# An antibody Fv against a DUF771 domain-containing protein from Sporolactobacillus

Our target: MPDVQVIVDNQFLAQEVDKVIGQRLSDMGVGTYWTMQRLEYETGHKRDWIKDHILSDPALFREPRPIAKIVKGQWLFRAKGMSEHLDKLFDQL

Our starting Fv, numbered sequentially along each chain: VH: EVQLQESGAELMKPGASVKISCKATGYISTDAIFEWIKQRPGHSLEWIGEIFALYPTAYYNEKVKGKVTFTADASSNTAYMQLSSLTSEDSAVYYCARSSDGYQYWGQGTTLTVSS VL: DIELTQSPATLSVTPGDSVSLSCRASQSVSDYLHWYQQKSHESPRLLIKYASTLQSGIPSRFSGSGSGTDFTLSINSVETEDFGVYFCQQDNNYPFTFGGGTKLDIK

The two are predicted to dock like this:
């Protein structure tokens, strides 16, 4: 089962969306940072749920290389670290 | 039903310190994040900061740097805000809140009066 | 800091009137904009979350719209229980901020 799927309801738009999404999918595995919006997309939950149920884990803030931090008023996450953390949470369900 | 109960009103002298508590009861996650908000009479609401109860990390509005310290006791689902070196500018109602898609749960407010 | 500018500062109306309250953000807050009502000597009460979603238990005469920087709270057919002060609040960026409020007064 693929880790990412293109969800397009309109076949006319599918060609243009596939092109853009294909470029963004190739970038996903090399992205250094996720934003909160990306984490909402990946989990299917809004920010406050994420704060309560995911960001409450102190392992995300462990020095010297934290997975989560606030920079200039915004949450940032290490993409690989957070993805691995979400995989662990899923495995424990 | 979630409820936030704050400690009672305080009358303080300038230069003193005060500690306000906020206890959450009802069915809520033990991973509580407490928000603190200040309201001076006739003024708008001012966000003071938040604390993660399980992880002792607090985030403060820069405007309150050096004035406010947050602590929390996750086992009792209680957050604390200490204000130091009180002045008349600290006279306000102080609310705690919990966010659940917006600030859905608010304490009743703690009125702090600082007078000479 | 993201500044939220509410207008008008005061709005005097007769029960039954319909009103719109404005909140403008100094930069985009996406849909992380919430509306609260505060009556005298009470804690604020959440009305609208995420710009347009009505909070459970809030009368349907309240509605919200907008995204990014320009937001509106609408009250269709104001009732006497609606008088008070209305605040918008953003939690997109730290520090979180509130608007200055709009006081809804009886005319």
């Amino acid at each position: 089962m693929p880790d990412v799927q293109v969800i397009v309801d309109n076949q006319f738009l599918a060609q243009e969306v596939d092109k853009v999404i294909g470029q963004r999918l190739s970038d996903m595995g090399v992205g250094t940072y996720w934003t909160m919006q990306r984490l909402e997309y990946e989990t299917g939950h809004k920010r406050d749920w994420i704060k309560d149920h995911i960001l409450s884990d102190p392992a995300l803030f462990r020095e010297p290389r934290p997975i989560a931090k606030i920079v200039k008023g915004q949450w940032l996450f290490r993409a690989k670290g957070m993805s691995e953390h979400l995989d662990k949470l899923f495995d424990q369900l | 039903e979630v409820q936030l109960q704050e400690s009672g009103a305080e009358l303080m002298k300038p230069g003193a310190s005060v500690k306000i508590s906020c206890k959450a009861t009802g069915y809520i996650s033990t991973d509580a994040i407490f928000e603190w908000i200040k309201q001076r009479p006739g003024h708008s609401l001012e966000w003071i900061g938040e604390i993660f109860a399980l992880y002792p990390t607090a985030y403060y509005n820069e405007k309150v740097k050096g004035k406010v310290t947050f602590t929390a006791d996750a086992s009792s689902n209680t957050a604390y805000m200490q204000l130091s070196s009180l002045t008349s500018e600290d006279s306000a109602v102080y609310y705690c809140a919990r966010s659940s898609d917006g600030y859905q749960y608010w304490g009743q407010g703690t009125t702090l009066t600082v007078s000479s | 800091d993201i500044e939220l500018t509410q207008s008008p500062a005061t709005l005097s109306v007769t029960p039954g009137d319909s009103v719109s309250l404005s909140c403008r953000a100094s930069q985009s807050v996406s849909d992380y904009l919430h509306w609260y009502q505060q009556k005298s000597h009470e804690s604020p009460r959440l009305l609208i979350k995420y710009a347009s979603t009505l909070q459970s238990g809030i009368p349907s005469r309240f509605s919200g719209s907008g995204s990014g920087t320009d937001f509106t709270l609408s009250i269709n057919s104001v009732e006497t229980e609606d008088f008070g002060v209305y605040f918008c609040q953003q939690d997109n960026n730290y520090p979180f901020t509130f608007g200055g409020g709009t006081k809804l007064d009886i005319k």

The structures and binding effects we discuss all come from calculation, and none has been measured.

## Heavy CDR1 and the light-chain loops

Round 1 makes two substitutions in heavy CDR1, Ile28Thr and Ile33Phe. Ile28 has no lasting contact with the target, while Ile33 rests against target Lys51. The pair is predicted to bind more tightly and becomes the running best. Thr28 stays clear, but Phe33 keeps Lys51 and also reaches target Trp75. Light Tyr32 gains a hydrogen bond to the target's Arg47 backbone, though heavy Asp31 lets go of target Ser56, and heavy Phe52 of target Leu55. A ring plausibly fills the space between the lysine's carbon chain and the tryptophan better, but it is not tested alone.

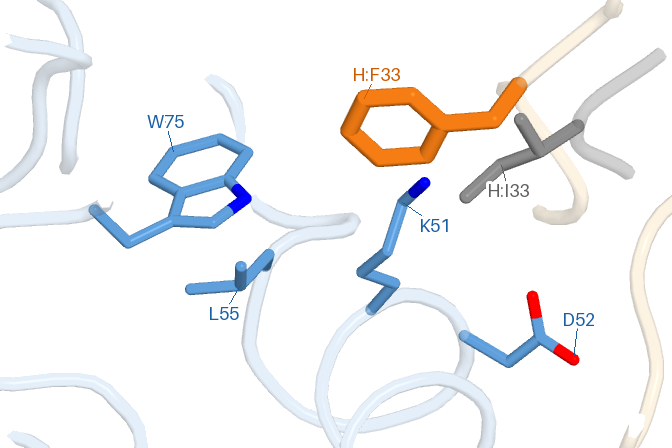
Heavy Ile33Phe beside target Lys51, Leu55 and Trp75, with the old side chain gray, the new one orange and the target blue. The close-ups each come from a single predicted structure, whose polar contacts are dashed; the discussion ignores those that don't recur across predictions.

In round 2 we have light Tyr94Asp, in CDR3. This tyrosine lies against target Ile70, Gly73 and Trp75, hydrogen bonds to Trp75, and pairs backbone to backbone with Gly73. Predicted binding is weaker, so the tyrosine stays. The variant cannot be placed reliably, and its contacts are unknown. A short, charged side chain is probably a poor cover for this largely nonpolar patch.

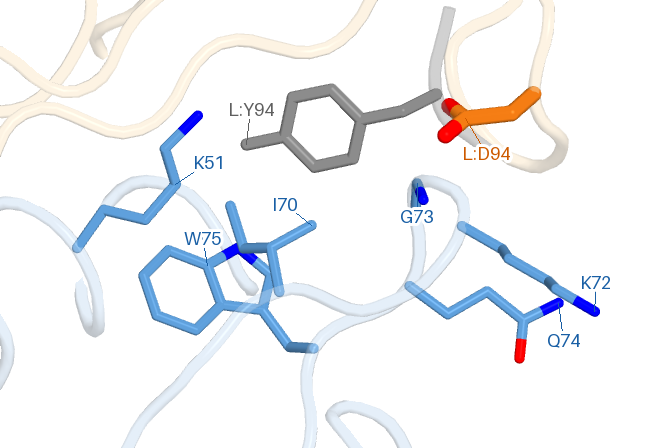
Light Tyr94Asp with target Ile70, Gly73 and Trp75.

Round 3 combines heavy Asp101Asn with light Tyr32Asp. Asp101, in CDR3, hydrogen bonds through its backbone to target Asp48, despite their shared charge. Tyr32, in CDR1, lies along target Glu40, Lys46 and Arg47, hydrogen bonding to Glu40 and the Arg47 backbone. The calculation disfavors the pair, and neither is kept. With no dependable model of the complex, we cannot tell whether the cost lies in one substitution or their combination.

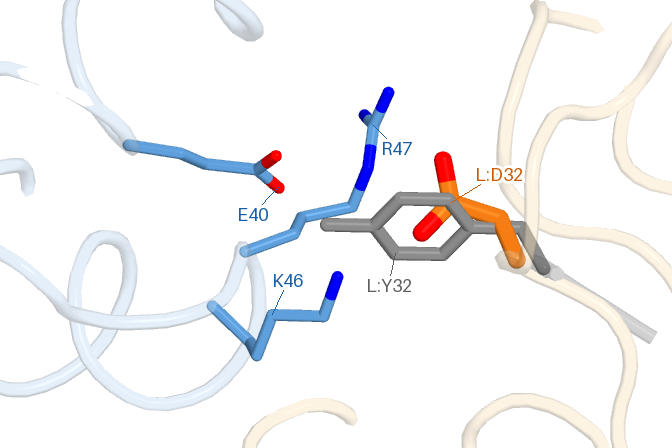
Light Tyr32Asp near target Glu40, Lys46 and Arg47.

Round 4 brings heavy Ser99Gly, light Tyr32Lys and light Asn92Ser. Ser99 hydrogen bonds to target Asp48, Tyr32 holds the contacts we just saw, and Asn92 only grazes target Arg47 and Gln74. This variant scores far below the running best and is dropped. Its placement is again uncertain. Glycine has no side chain to offer Asp48, and lysine would bring positive charge toward Lys46 and Arg47; either could contribute.

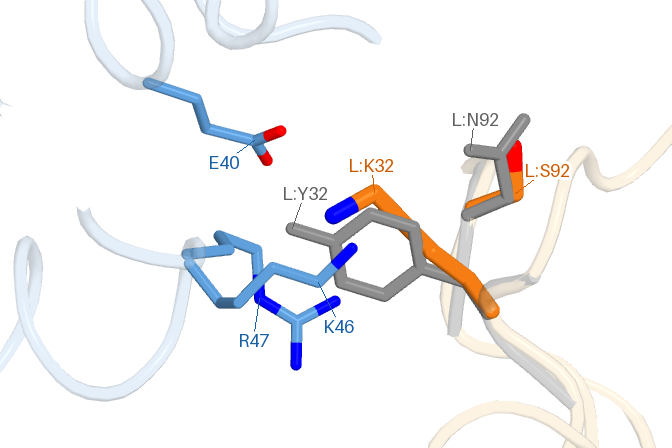
Light Tyr32Lys and Asn92Ser, overlaid on the earlier design's pose, with target Glu40, Lys46 and Arg47.

## The heavy chain along target residues 48 to 61

For round 5, take heavy Thr30Met and Phe33Glu. Thr30 brushes target Ser56, and Phe33 sits against target Lys51 and Trp75. The design is predicted to bind worse, so we keep neither. Met30 finds no stable partner. Glu33 forms a salt bridge with Lys51, but the Trp75 contact goes, as do the bridges from heavy Glu35 and Glu50 to that lysine and heavy Phe52's contact with target Ser56. The new acid seems to compete for a charge that already has partners.

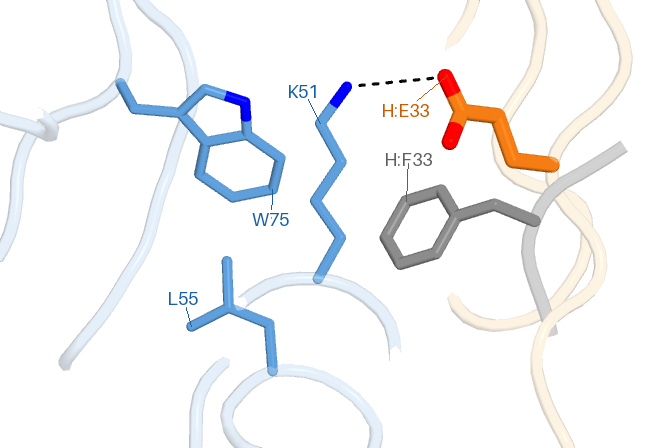
Heavy Phe33Glu among target Lys51, Leu55 and Trp75.

Round 6 pairs heavy Tyr59Phe with heavy Gly102Glu. Tyr59, in CDR2, leans on target Ile70; Gly102, in CDR3, just reaches target Asp48. Predicted binding is about the same, and the running best stands. Phe59 touches both Ile70 and target Trp75, while Glu102 holds nothing consistently. Light Lys49 and Tyr50 pick up Asp48, but heavy Arg98 loses its salt bridge to target Asp52. Gains and losses may simply cancel.

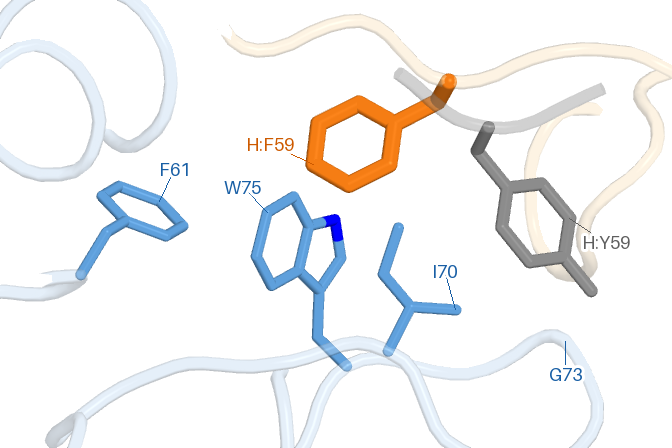
Heavy Tyr59Phe beside target Ile70 and Trp75.

Round 7 is a single substitution in CDR2, heavy Tyr55Val, where the ring meets target Pro58 and Phe61. Valine is favored by the calculation and joins the running best. It touches the same residues, so the contacts do not explain the gain. Perhaps a compact side chain fits this nonpolar surface more easily.

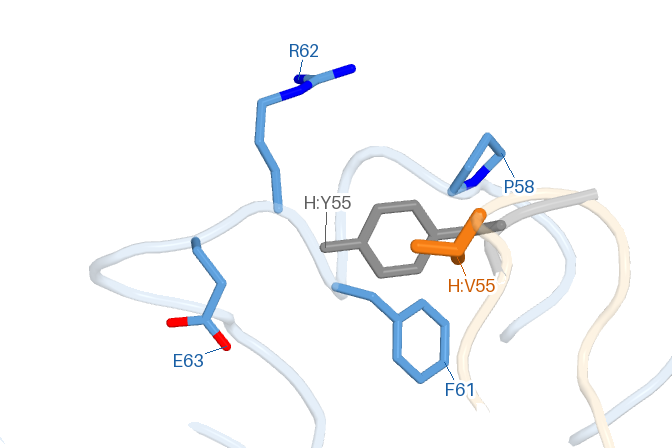
Heavy Tyr55Val facing target Pro58 and Phe61.

In round 8, heavy CDR3 receives Ser100Gln and Gly102Arg. Ser100 skims target Asp48, and the Gly102 backbone now hydrogen bonds to it. The variant is predicted to bind much more weakly, and we discard it. No trustworthy arrangement emerges. Arginine might seem a natural partner for an acidic patch, yet it may not fit here. Since position 102 took glutamate in round 6, size alone is an unlikely explanation, and Gln100 may share the responsibility.

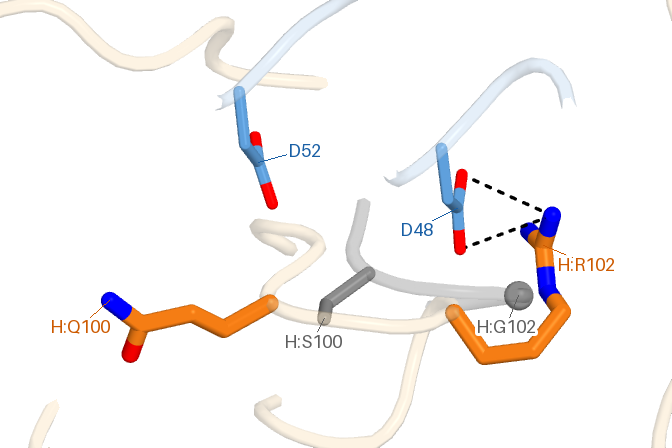
Heavy Gly102Arg and Ser100Gln near target Asp48 and Asp52.

Round 9 tries heavy Thr30Asp with heavy Ser100His. Both old residues are marginal, Thr30 near target Asp52 and Ser56, and Ser100 near target Asp48. Predicted binding is stronger, and both go forward. Asp30 makes only glancing contact with target Lys51, Asp52, His53 and Ser56, whereas His100 hydrogen bonds to Asp52. That bond is the likelier source of the gain, though the substitutions are not separated.

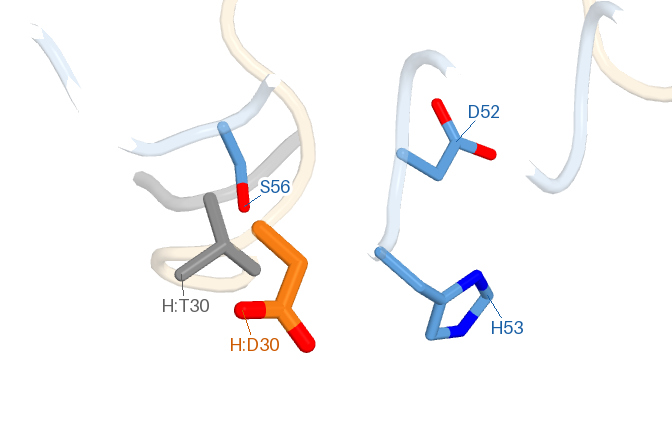
Heavy Thr30Asp beside target Asp52, His53 and Ser56.

Round 10 introduces heavy Phe52Asn and Ser99Trp. Phe52 lies against target Ser56 and Phe61, and Ser99 hydrogen bonds to target Asp48. Together they score above the running best and are adopted. Asn52 hydrogen bonds to the backbone of target Leu55, and Trp99 lays its ring against Asp48. Heavy Ala32 and Phe33 gain contact with Ser56 and Leu55 respectively, while heavy CDR2 loses its hold on target Pro58. An amide suits exposed backbone, and the smaller residue may let CDR1 settle closer, but the tryptophan could matter as much.

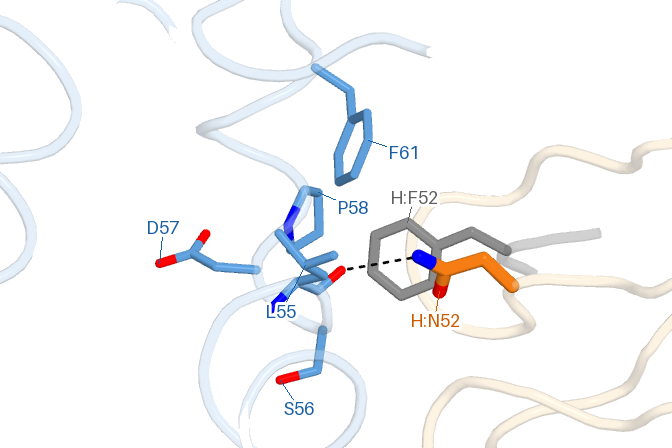
Heavy Phe52Asn with target Leu55, Ser56 and Phe61.

## Across the heavy and light loops

Round 11 combines heavy Phe34Met, heavy Leu54Pro and, once again, light Tyr32Asp. Phe34 has no regular target partner, and Leu54 grazes target Ser56 and Pro58. Tyr32 now touches target Gln37, Glu40 and Arg47, hydrogen bonding to Glu40. The trio is predicted to bind better and becomes the running best. Met34 remains out of contact, Pro54 settles against Ser56, and Asp32 forms a salt bridge with Arg47, although it sits near the like-charged Glu40. Light Asn92 and Asn93 gain contacts with target Gln74 and Gly73 respectively. Recall that Asp32 belonged to a disfavored pair in round 3. Both its companions and the surrounding design differ now, so neither result is a verdict on aspartate alone.

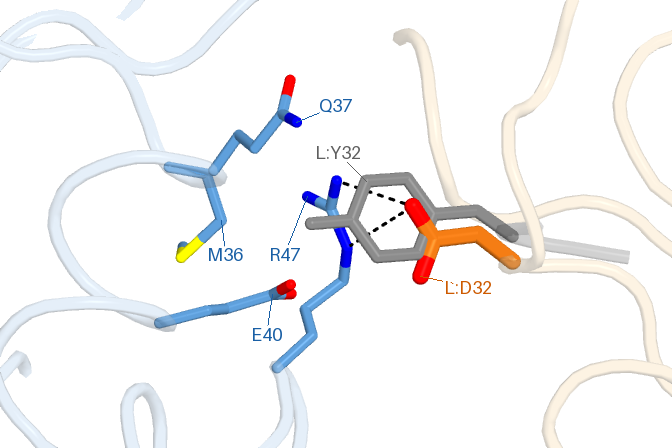
Light Tyr32Asp among target Gln37, Glu40 and Arg47.

Round 12 makes heavy Trp99Ser, light Asn92Tyr and light Tyr94Thr. Trp99 covers target Asp48, and Asn92 hydrogen bonds to target Gln74. Tyr94 has its place on target Ile70, Gly73 and Trp75, with hydrogen bonds to target Lys51 and Trp75. Predicted binding is weaker, and all three are set aside. Ser99 regains its hydrogen bond to Asp48, but Tyr92 only brushes Gln74, and Thr94 keeps just the backbone pairing with Gly73. Salt bridges from heavy Glu35 to Lys51 and from light Asp31 to target Lys46 also go. Losing the ring at 94 is a likely contributor, in line with round 2.

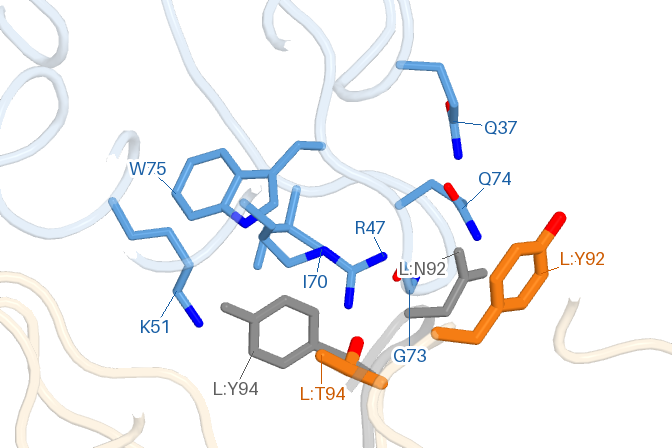
Light Tyr94Thr and Asn92Tyr with target Lys51, Ile70, Gly73, Gln74 and Trp75.

In round 13 we consider heavy Pro54Val and light Tyr50Gly. Pro54 touches target Ser56. Tyr50, in light CDR2, rests on target Lys46 and Asp48, hydrogen bonding to Asp48's side chain and backbone. The calculation disfavors this pair, leaving the running best unchanged. Val54 adds target Pro58 and Phe61, and light Lys49 bridges to Asp48, but Gly50 holds nothing, and heavy Asn52 loses its bond to the target's Leu55 backbone. Those losses probably outweigh the additions.

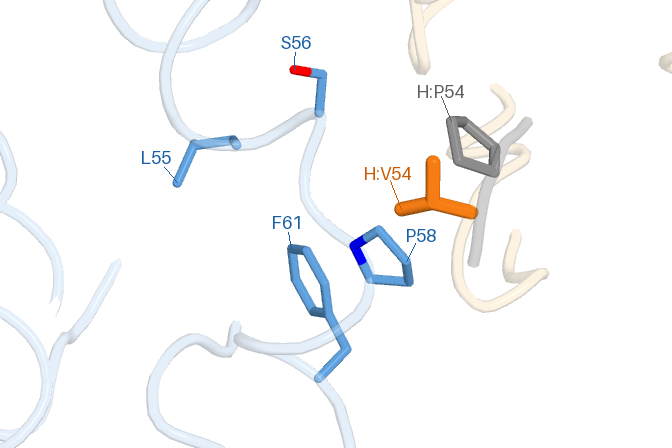
Heavy Pro54Val, with the old binder overlaid on the new pose, beside target Ser56, Pro58 and Phe61.

## Heavy CDR2 and CDR3

Round 14 places serine at two sites, with heavy Tyr59Ser and Gly102Ser. Tyr59 leans on target Ile70, and Gly102 lightly touches target Asp48. The variant scores about level with the running best, which we retain. Both serines merely graze those partners, and heavy Ala32 leaves target Ser56 while heavy Asp31 moves away from the like charge of target Asp52. Taken with round 6, this suggests that position 59 carries little weight.

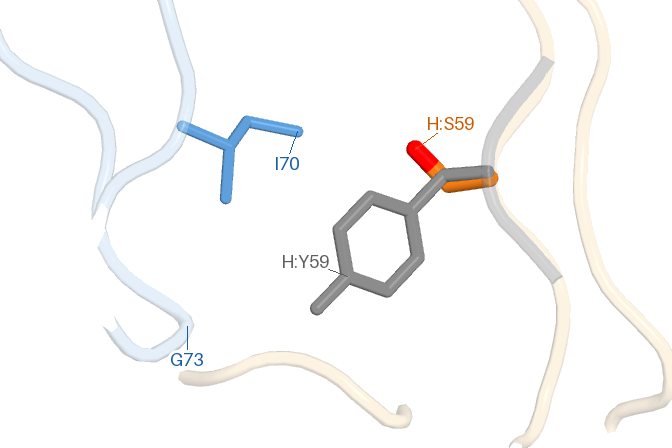
Heavy Tyr59Ser near target Ile70 and Gly73.

Round 15 makes heavy Tyr103Arg, at a CDR3 position with no persistent target contact. Predicted binding is essentially unchanged, and the tyrosine stays. Arginine finds no partner either, presumably because the site is too far from the target.

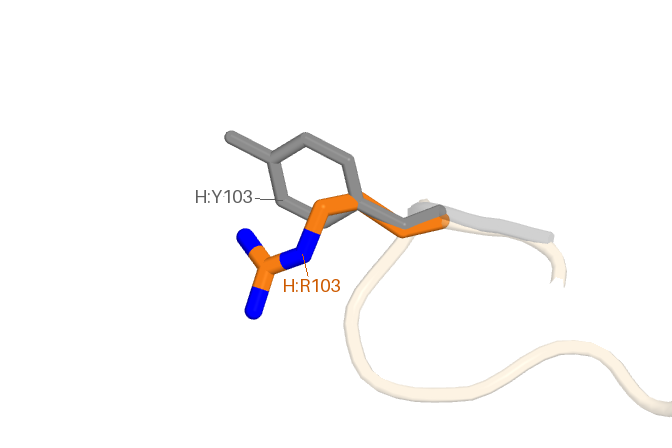
Heavy Tyr103Arg, with no target residue near enough to draw.

## What the target wants

The overall best is the design from round 11. It carries heavy Ile28Thr, Thr30Asp, Ile33Phe, Phe34Met, Phe52Asn, Leu54Pro, Tyr55Val, Ser99Trp and Ser100His, plus light Tyr32Asp. It is predicted to bind far better than the starting Fv, with a confidently modelled interface.

Its sequence is: VH: EVQLQESGAELMKPGASVKISCKATGYTSDDAFMEWIKQRPGHSLEWIGEINAPVPTAYYNEKVKGKVTFTADASSNTAYMQLSSLTSEDSAVYYCARWHDGYQYWGQGTTLTVSS VL: DIELTQSPATLSVTPGDSVSLSCRASQSVSDDLHWYQQKSHESPRLLIKYASTLQSGIPSRFSGSGSGTDFTLSINSVETEDFGVYFCQQDNNYPFTFGGGTKLDIK

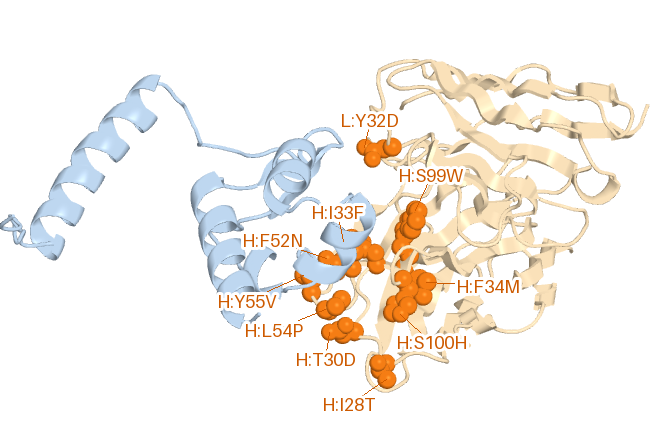
The final complex, with the target pale blue, the binder pale orange and the side chains that differ from the start as orange spheres.

The predictions favor aromatic rings around target Lys51 and Trp75: phenylalanine at heavy 33, and tyrosine at light 94, which also covers target Ile70 and Gly73. They favor leaving Lys51 to heavy Glu35 and Glu50, with acids at light 31 and 32 facing target Lys46 and Arg47. Target Asp48 is met by light Tyr50 and heavy Trp99, and target Gln74 by the amides of light Asn92 and Asn93. Along target Leu55 to Phe61, the favored designs use compact residues: asparagine at heavy 52 for a backbone hydrogen bond, proline at 54 and valine at 55. Heavy 59 and 103 appear tolerant.

The calculations argue against shrinking light Tyr94 or Tyr50, adding another acid at heavy 33, and combinations that bring lysine to light 32 or arginine to heavy 102. Only the preferences for light Tyr94 over aspartate and heavy Val55 over tyrosine rest on single substitutions; the others are inferred from substitutions made together or from modelled contacts.